# A nanobody against a Bacteroidota copper chaperone

Target, a copper chaperone from Bacteroidota (possibly a single domain of it): MKSILILAALFATATATQAQIKNAETATVKVNGNCGMCETTIEKAGSKAKISKTDWNSETGMAVITFDAKKTSLDEVLKRIALSGYDNVNYTAPTAVYDKLHGCCKYDRVKSETAKPVDAPL

Starting nanobody: EVQLQESGGGLVQAGGSLRLSCAASGSTIRNYYMGWYRQAPGKQREVVAVIFTDGDTNYVDSVKGRFTISRDNAKNTVYLQMNSLKPEDTAVYYCNVERIRPPLYQEWGKGTLVTVSS

Structure prediction before any mutation:
Amino acid sequence: MKSILILAALFATATATQAQIKNAETATVKVNGNCGMCETTIEKAGSKAKISKTDWNSETGMAVITFDAKKTSLDEVLKRIALSGYDNVNYTAPTAVYDKLHGCCKYDRVKSETAKPVDAPL
Amino acid sequence: EVQLQESGGGLVQAGGSLRLSCAASGSTIRNYYMGWYRQAPGKQREVVAVIFTDGDTNYVDSVKGRFTISRDNAKNTVYLQMNSLKPEDTAVYYCNVERIRPPLYQEWGKGTLVTVSS
């Protein structure tokens, strides 16, 4: 009998109440990044007035995301963060956006072993 | 595994137009970022345009207002409409796909040559 223990790390965190975010839910998730410059971009992408707020810690790589669950979802916030250049648990950043990041922000990316080289012959 | 085939390249006069096509097979393109890159002789490959799964697009500044990327999920194809072509647009154009969910996966087409004469 194979017992596969799926560790569902359910983060039941106390909501960090912001006066401007109604119906708040909070999640803590990994967002790849290296430095304080990443923090500014990640937090700007993950935050919308009255809708979501993202607080990313450069030492742990963890984002605390508070969002109005009636207006958005964690998945939508994580998609916006990825589109700003930062891979996370749900989404990968487009390589064109990643490539434009400042050098200290170019974290190591996890690639599929079946991926072909990015350069095409000319 | 995704295979990509570009078409629509050729020789065109400055000010002219071309439409590039990239047909994908092996998987639906719905789950991918799609893009066009170009490489001029002696230069590094550069991004031209990307279309995201929600239909949002991004362009390099030098082509904004002239080039339009679009996708047709039913035909499993991405397009690049290139208007007001300039000699500096001369390059080999490559289609690219990138998976939107981890881990990172991408594929490239073999390229199609666009030559813009003055």

The site centred on target residues N88 to V97, a loop running into a helix. Around them lay helical D75, K79 and L83, and loop residues including R109, K111 and S112. The nanobody approached mainly through CDR3, together with Y33 of CDR1 and F52 of CDR2. Numbering is sequential along each chain and follows no antibody scheme.

All structures, and all judgments of whether a mutation raised, lowered or preserved binding, were computed rather than measured. Each candidate was made from the working design, the best so far, and replaced it only if predicted to be better.

## P103G

Binder P103, in CDR3, rested against target S112. With P103G, the predicted association seemed to deteriorate sharply. The candidate could not be placed reliably on the target. Proline restricts the backbone and glycine frees it, so the loop may have lost a shape needed for recognition.

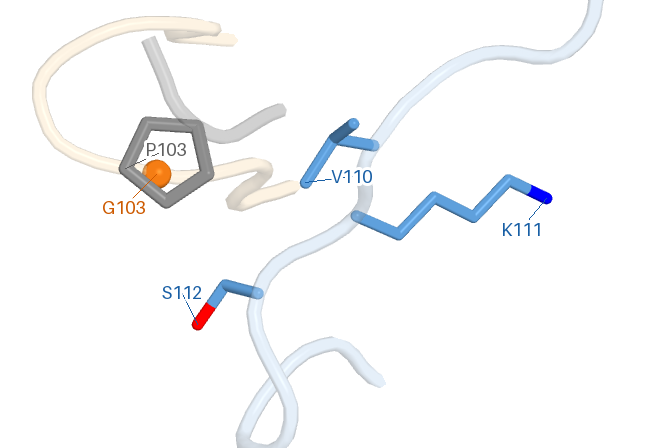
P103G laid onto the earlier pose, with the old side chain gray, the new residue orange and target V110, K111 and S112 blue. The close-ups each come from a single predicted structure, whose polar contacts are dashed; a bond that most other predictions lack is treated as absent in the text.

## Y33L

In CDR1, Y33 lay against target L83 and P94 and hydrogen-bonded to the backbone of T92. The computed binding call for Y33L was a loss. Leucine kept only the P94 contact, although framework Y37 gained a hydrogen bond to the backbone of target A96. The shorter, nonpolar side chain probably could not span the surface that tyrosine had covered.

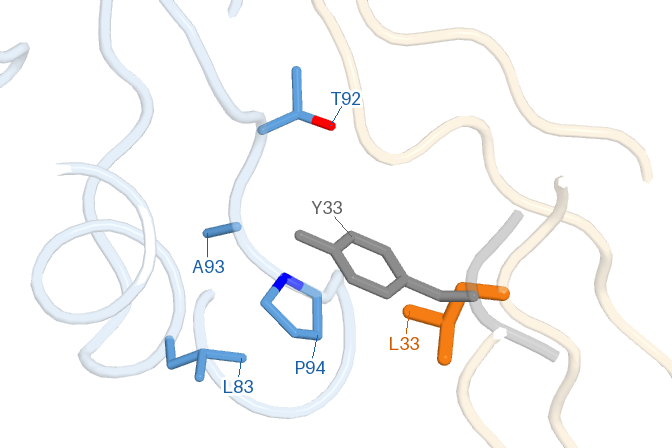
Y33L beside target L83, T92, A93 and P94.

## L104Q

CDR3 residue L104 leaned on target R109 and K111, and its backbone paired with those of V110 and S112. When L104Q was put into the binder, predicted affinity fell. Glutamine still touched R109 and K111 and added a hydrogen bond to T95, but the V110 bond disappeared and the nanobody moved. The new polar contact apparently did not repay the disturbed fit.

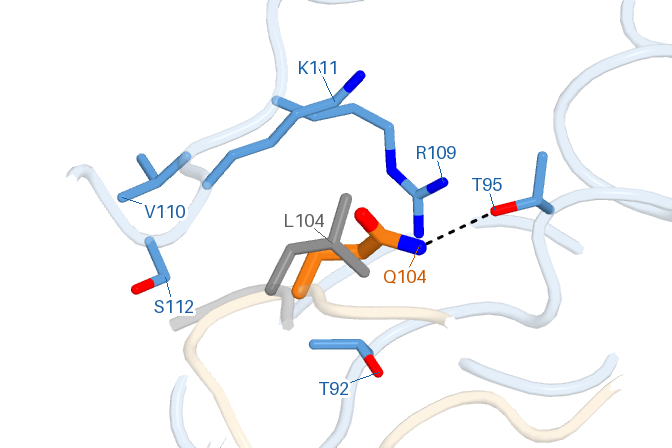
L104Q among target T92, T95 and R109 to S112.

## Y105L

Y105, in CDR3, touched target S112. According to the model, Y105L likely had no effect on binding, and it was not adopted. Leucine met both S112 and A115, suggesting that this contact did not require an aromatic ring.

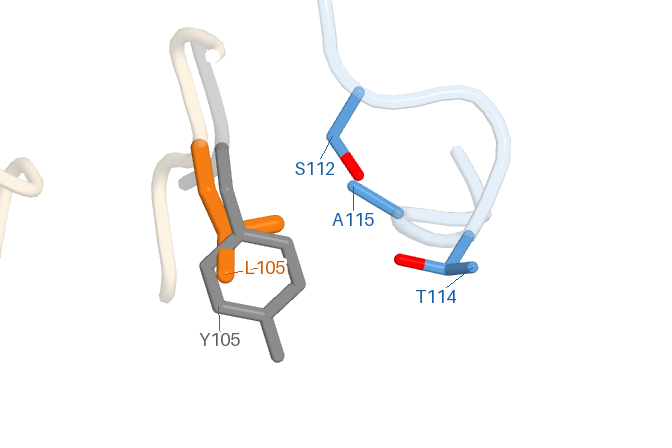
Y105L near target S112, T114 and A115.

## E98M

E98 of CDR3 sat against target P94 and T95, hydrogen-bonding to both the side chain and the backbone of T95. The call for E98M put predicted binding far down. No dependable arrangement of the complex emerged. Methionine has comparable length but accepts hydrogen bonds poorly, so the carboxylate's hold on T95 was probably what was missing.

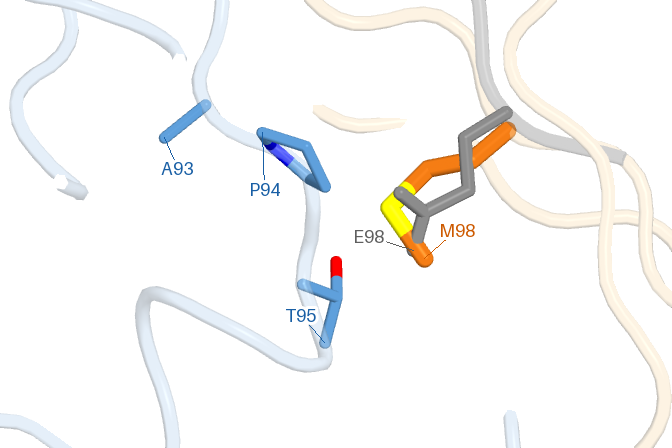
E98M laid onto the earlier pose beside target A93, P94 and T95.

## Y33F

Y33F removed just the hydroxyl from the CDR1 tyrosine that touched target L83 and P94 and bonded to the T92 backbone. Following this mutation, the nanobody was predicted to bind far more weakly. Its position on the target became uncertain. This pointed to the hydroxyl's hydrogen bond, though the contacts did not explain why leucine, which also lacks that group, had cost less.

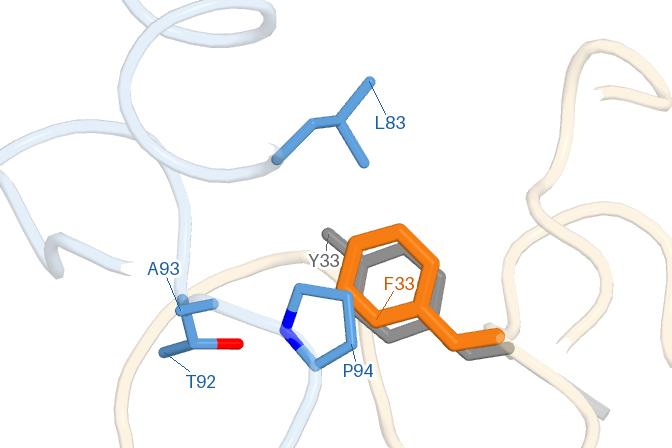
Y33F with target L83, T92, A93 and P94.

## F52I

F52, in CDR2, shared the nonpolar patch of target L83 and P94 with binder Y33. With F52I, the modelled association seemed to improve, and the candidate became the working design. Isoleucine kept both partners. Elsewhere, binder W108 gained a contact with target P117, while binder L104 lost its backbone bond to target V110. A compact, branched side chain may have suited the patch better, although the unchanged partners left the reason open.

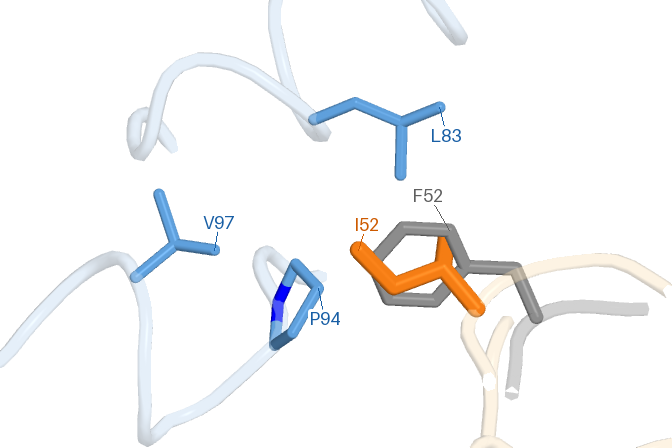
F52I beside target L83, P94 and V97.

## R101N

In the working design, now carrying F52I, CDR3 residue R101 formed a salt bridge with target D75, lay along Y91 and hydrogen-bonded to it. The predicted binding call for R101N was a loss. Asparagine traded these interactions for a hydrogen bond to the backbone of target N90, and binder W108 left target P117. Short and neutral, asparagine presumably could supply neither arginine's reach nor its charge.

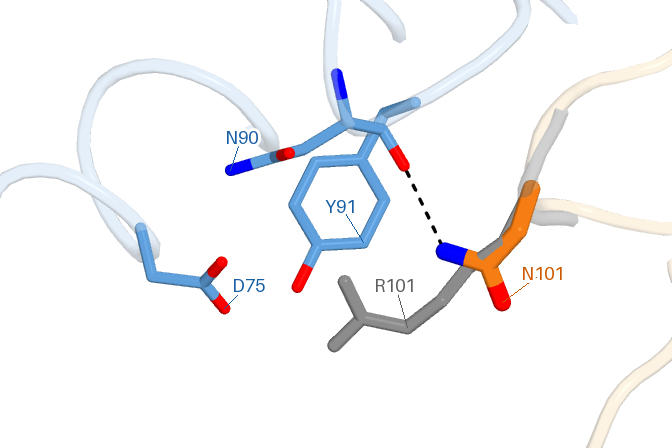
R101N near target D75, N90 and Y91.

## E98N

Binder E98 still touched target T95 and bonded to its side chain and backbone. When E98N was introduced, computed affinity fell steeply. The model found no convincing placement for the nanobody. Polarity alone seemed insufficient: asparagine can form hydrogen bonds, but it is shorter than glutamate and uncharged.

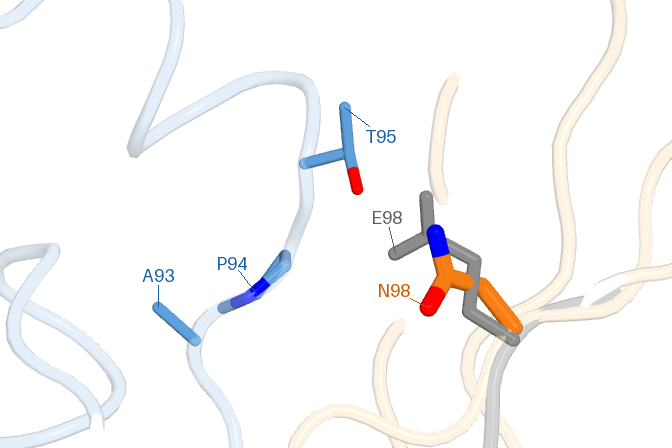
E98N superposed on the earlier pose with target A93, P94 and T95.

## R101S

R101S put a small hydroxyl-bearing residue in place of the CDR3 arginine that joined target D75 and Y91. By the model's account, the mutation likely diminished binding. Like asparagine, serine bonded to the backbone of target N90. Binder E107 gained a salt bridge with target K116, and binder W108 moved from target P117 to P121, but these contacts apparently could not make up for the arginine.

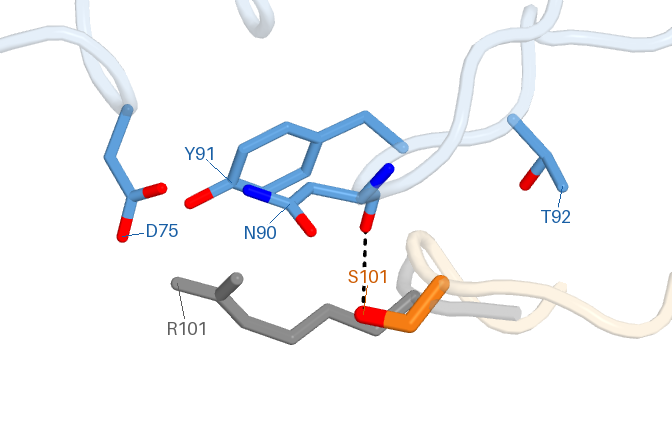
R101S with target D75, N90, Y91 and T92.

## Y105H

In the working design, CDR3 residue Y105 rested on target T114. The call for Y105H was that predicted binding went up, and the mutation was carried forward alongside F52I. Histidine made no persistent contact with the target, and binder W108 lost its contact with target P117, so the contacts did not explain the gain. Together with the neutral leucine result, this suggested that packing at position 105 contributed little.

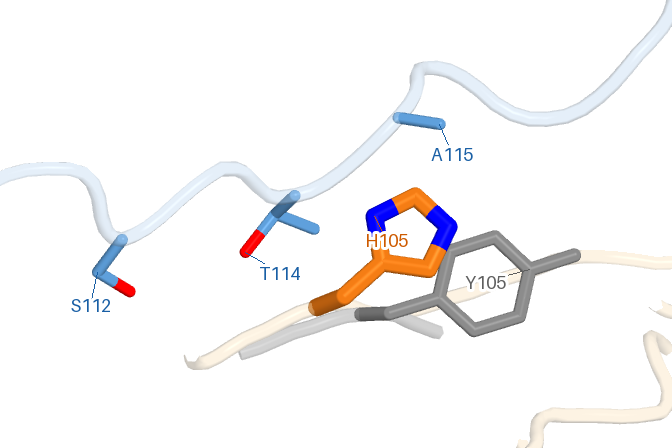
Y105H near target S112, T114 and A115.

## R101F

With F52I and Y105H in place, binder R101 retained its salt bridge to target D75 and its hydrogen bond and packing with Y91. Following R101F, the nanobody was expected to bind more weakly. Phenylalanine stayed against Y91 but made neither polar interaction, and binder L104 lost contact with target T92. Bulk seemed to replace only part of what arginine provided.

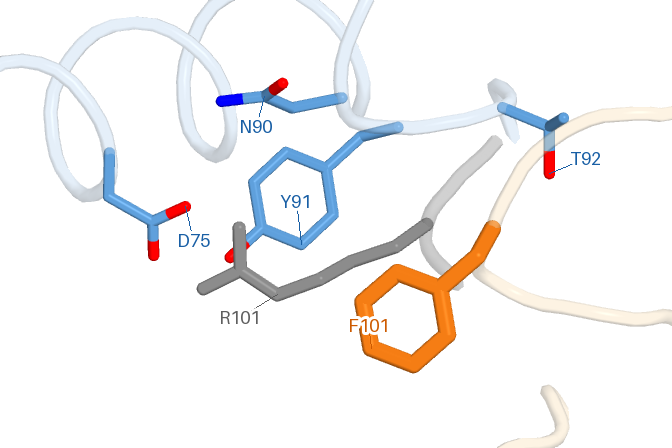
R101F beside target D75, N90, Y91 and T92.

## P102T

P102, in CDR3, nestled against target N90, Y91 and T92. With P102T, the computed association seemed to deteriorate greatly. No trustworthy bound structure was obtained. The proline ring probably both fitted this stretch of target loop and constrained CDR3, and threonine may have compromised either role.

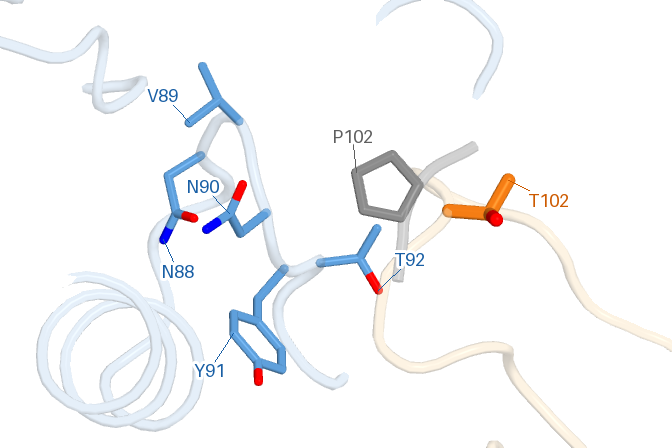
P102T laid onto the earlier pose along target N88 to T92.

## R101S in the presence of Y105H

Serine again replaced binder R101, the partner of target D75 and Y91, this time in a design containing H105. The modelled binding call for R101S was a large loss. Serine only grazed target N90, Y91 and T92, the nanobody shifted, and binder L104 regained its backbone bond to target V110. The penalty was larger than before, perhaps because serine no longer bonded to N90; the cost of a mutation appeared to depend on the surrounding sequence.

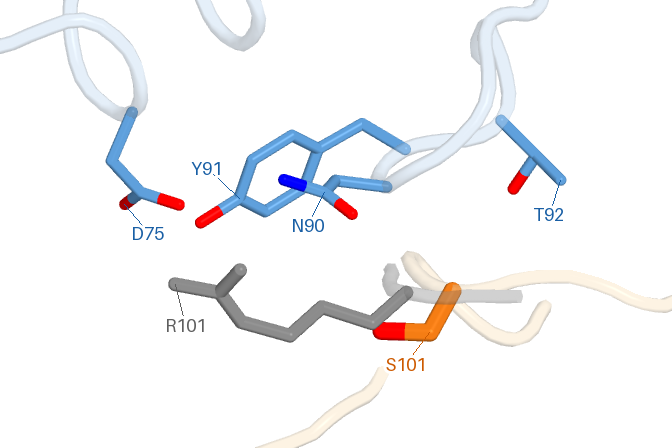
R101S among target D75, N90, Y91 and T92.

## E98R

E98R reversed the charge of the CDR3 glutamate that hydrogen-bonded to target T95. When it was put into the binder, predicted affinity dropped sharply. The complex could not be modelled with confidence. Arginine's side chain donates hydrogen bonds where glutamate's accepts them, and, as with methionine and asparagine, the result suggested a need for a strong acceptor at the proper distance.

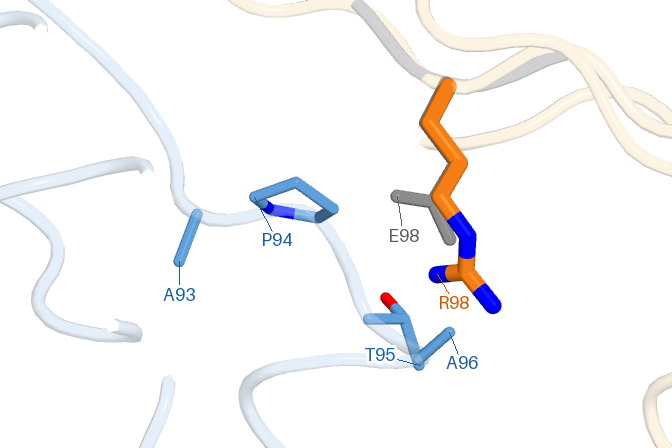
E98R superposed on the earlier pose beside target A93 to A96.

## R101G

R101G removed the CDR3 side chain that reached target D75 and Y91. From what the model indicated, it likely diminished binding severely. Glycine scarcely met target N90, Y91 and T92. The nanobody settled differently, with its Y33 touching target A93 and its N58 bonding to target K100. Loss of the arginine's anchoring, perhaps compounded by a looser backbone, was the probable cause.

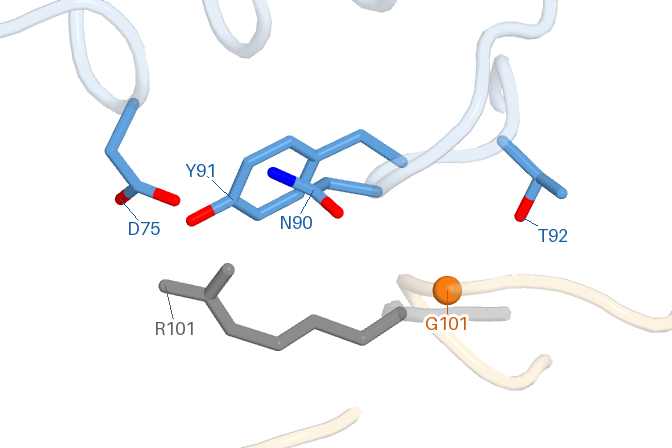
R101G near target D75, N90, Y91 and T92.

## Y33F in the presence of F52I and Y105H

Binder Y33 still covered target L83 and P94 and bonded to the T92 backbone. The call for Y33F in this setting had computed binding far down. Phenylalanine preserved both nonpolar contacts, but the hydrogen bond was gone and the binding orientation changed. This supported the inference that the hydroxyl helped hold the ring, and the nanobody, in register.

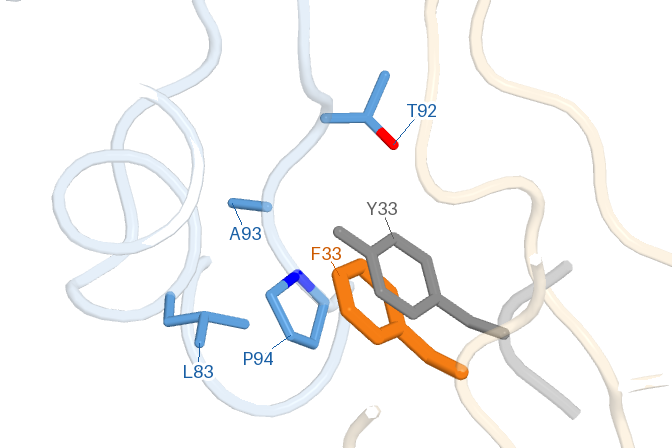
Y33F beside target L83, T92, A93 and P94.

## Y33R

Y33R placed a flexible cation where the CDR1 tyrosine had met target L83, P94 and the T92 backbone. Following the mutation, the nanobody bound much more weakly in the prediction. No well-defined binding mode remained. Although arginine can donate hydrogen bonds, its charge probably suited the nonpolar patch poorly.

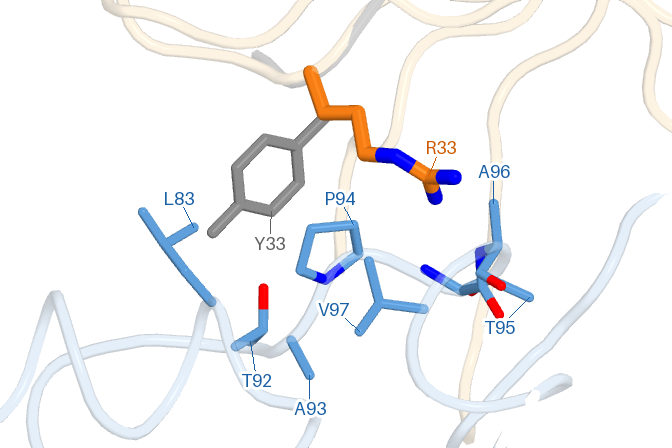
Y33R laid onto the earlier pose with target L83 and T92 to V97.

## L104Y

In the working design, L104 of CDR3 lay against target T92 and R109. With L104Y, the predicted association seemed to deteriorate. Tyrosine kept the T92 contact and hydrogen-bonded to T95, but lost R109. As with glutamine, a new bond to T95 apparently did not compensate for giving up leucine's fit.

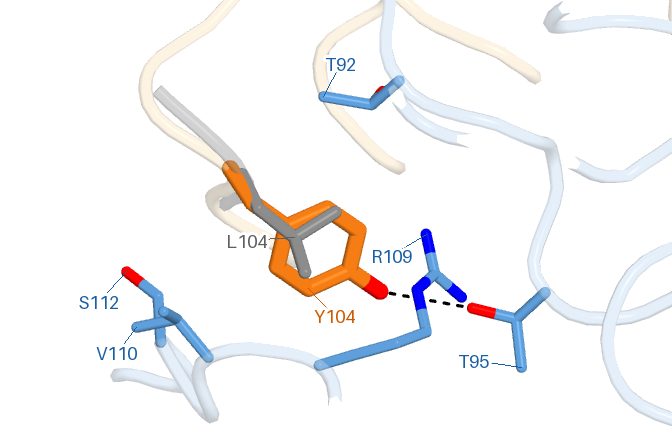
L104Y among target T92, T95, R109, V110 and S112.

## The resulting design

The best design carried F52I and Y105H. It was predicted to bind far better than the starting nanobody, and its interface was modelled with confidence.

Final sequence: EVQLQESGGGLVQAGGSLRLSCAASGSTIRNYYMGWYRQAPGKQREVVAVIITDGDTNYVDSVKGRFTISRDNAKNTVYLQMNSLKPEDTAVYYCNVERIRPPLHQEWGKGTLVTVSS

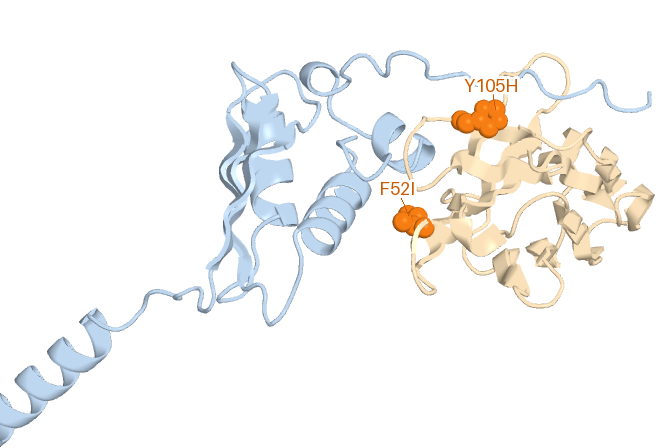
The whole final complex, with the target pale blue, the binder pale orange and the changed side chains, I52 and H105, as orange spheres.

## What the target favored in a binder

The predictions favored a CDR3 fitted closely to target N90 through T95. The backbones of binder R99 and I100 hydrogen-bonded to target T92, while binder E98 and Q106 bonded to target T95. Glutamate was strongly preferred at binder position 98 over the nonpolar, shorter neutral and cationic residues tried. Position 101 favored arginine, which could reach target D75 while lying along Y91. Prolines at binder positions 102 and 103 probably maintained the loop's shape, and leucine at 104 fared better than glutamine or tyrosine.

On the target's L83 and P94 patch, the predictions favored tyrosine at binder position 33, combining a ring for packing with a hydroxyl for the T92 backbone, and isoleucine over phenylalanine at 52. Binder position 105 needed no lasting target contact, and histidine did best of the residues tried there.

The changes to avoid were those that removed the polar anchors at 33, 98 and 101, replaced either CDR3 proline, or exchanged leucine's fit at 104 for a new hydrogen bond. The predicted gains came from modest changes that left this core intact.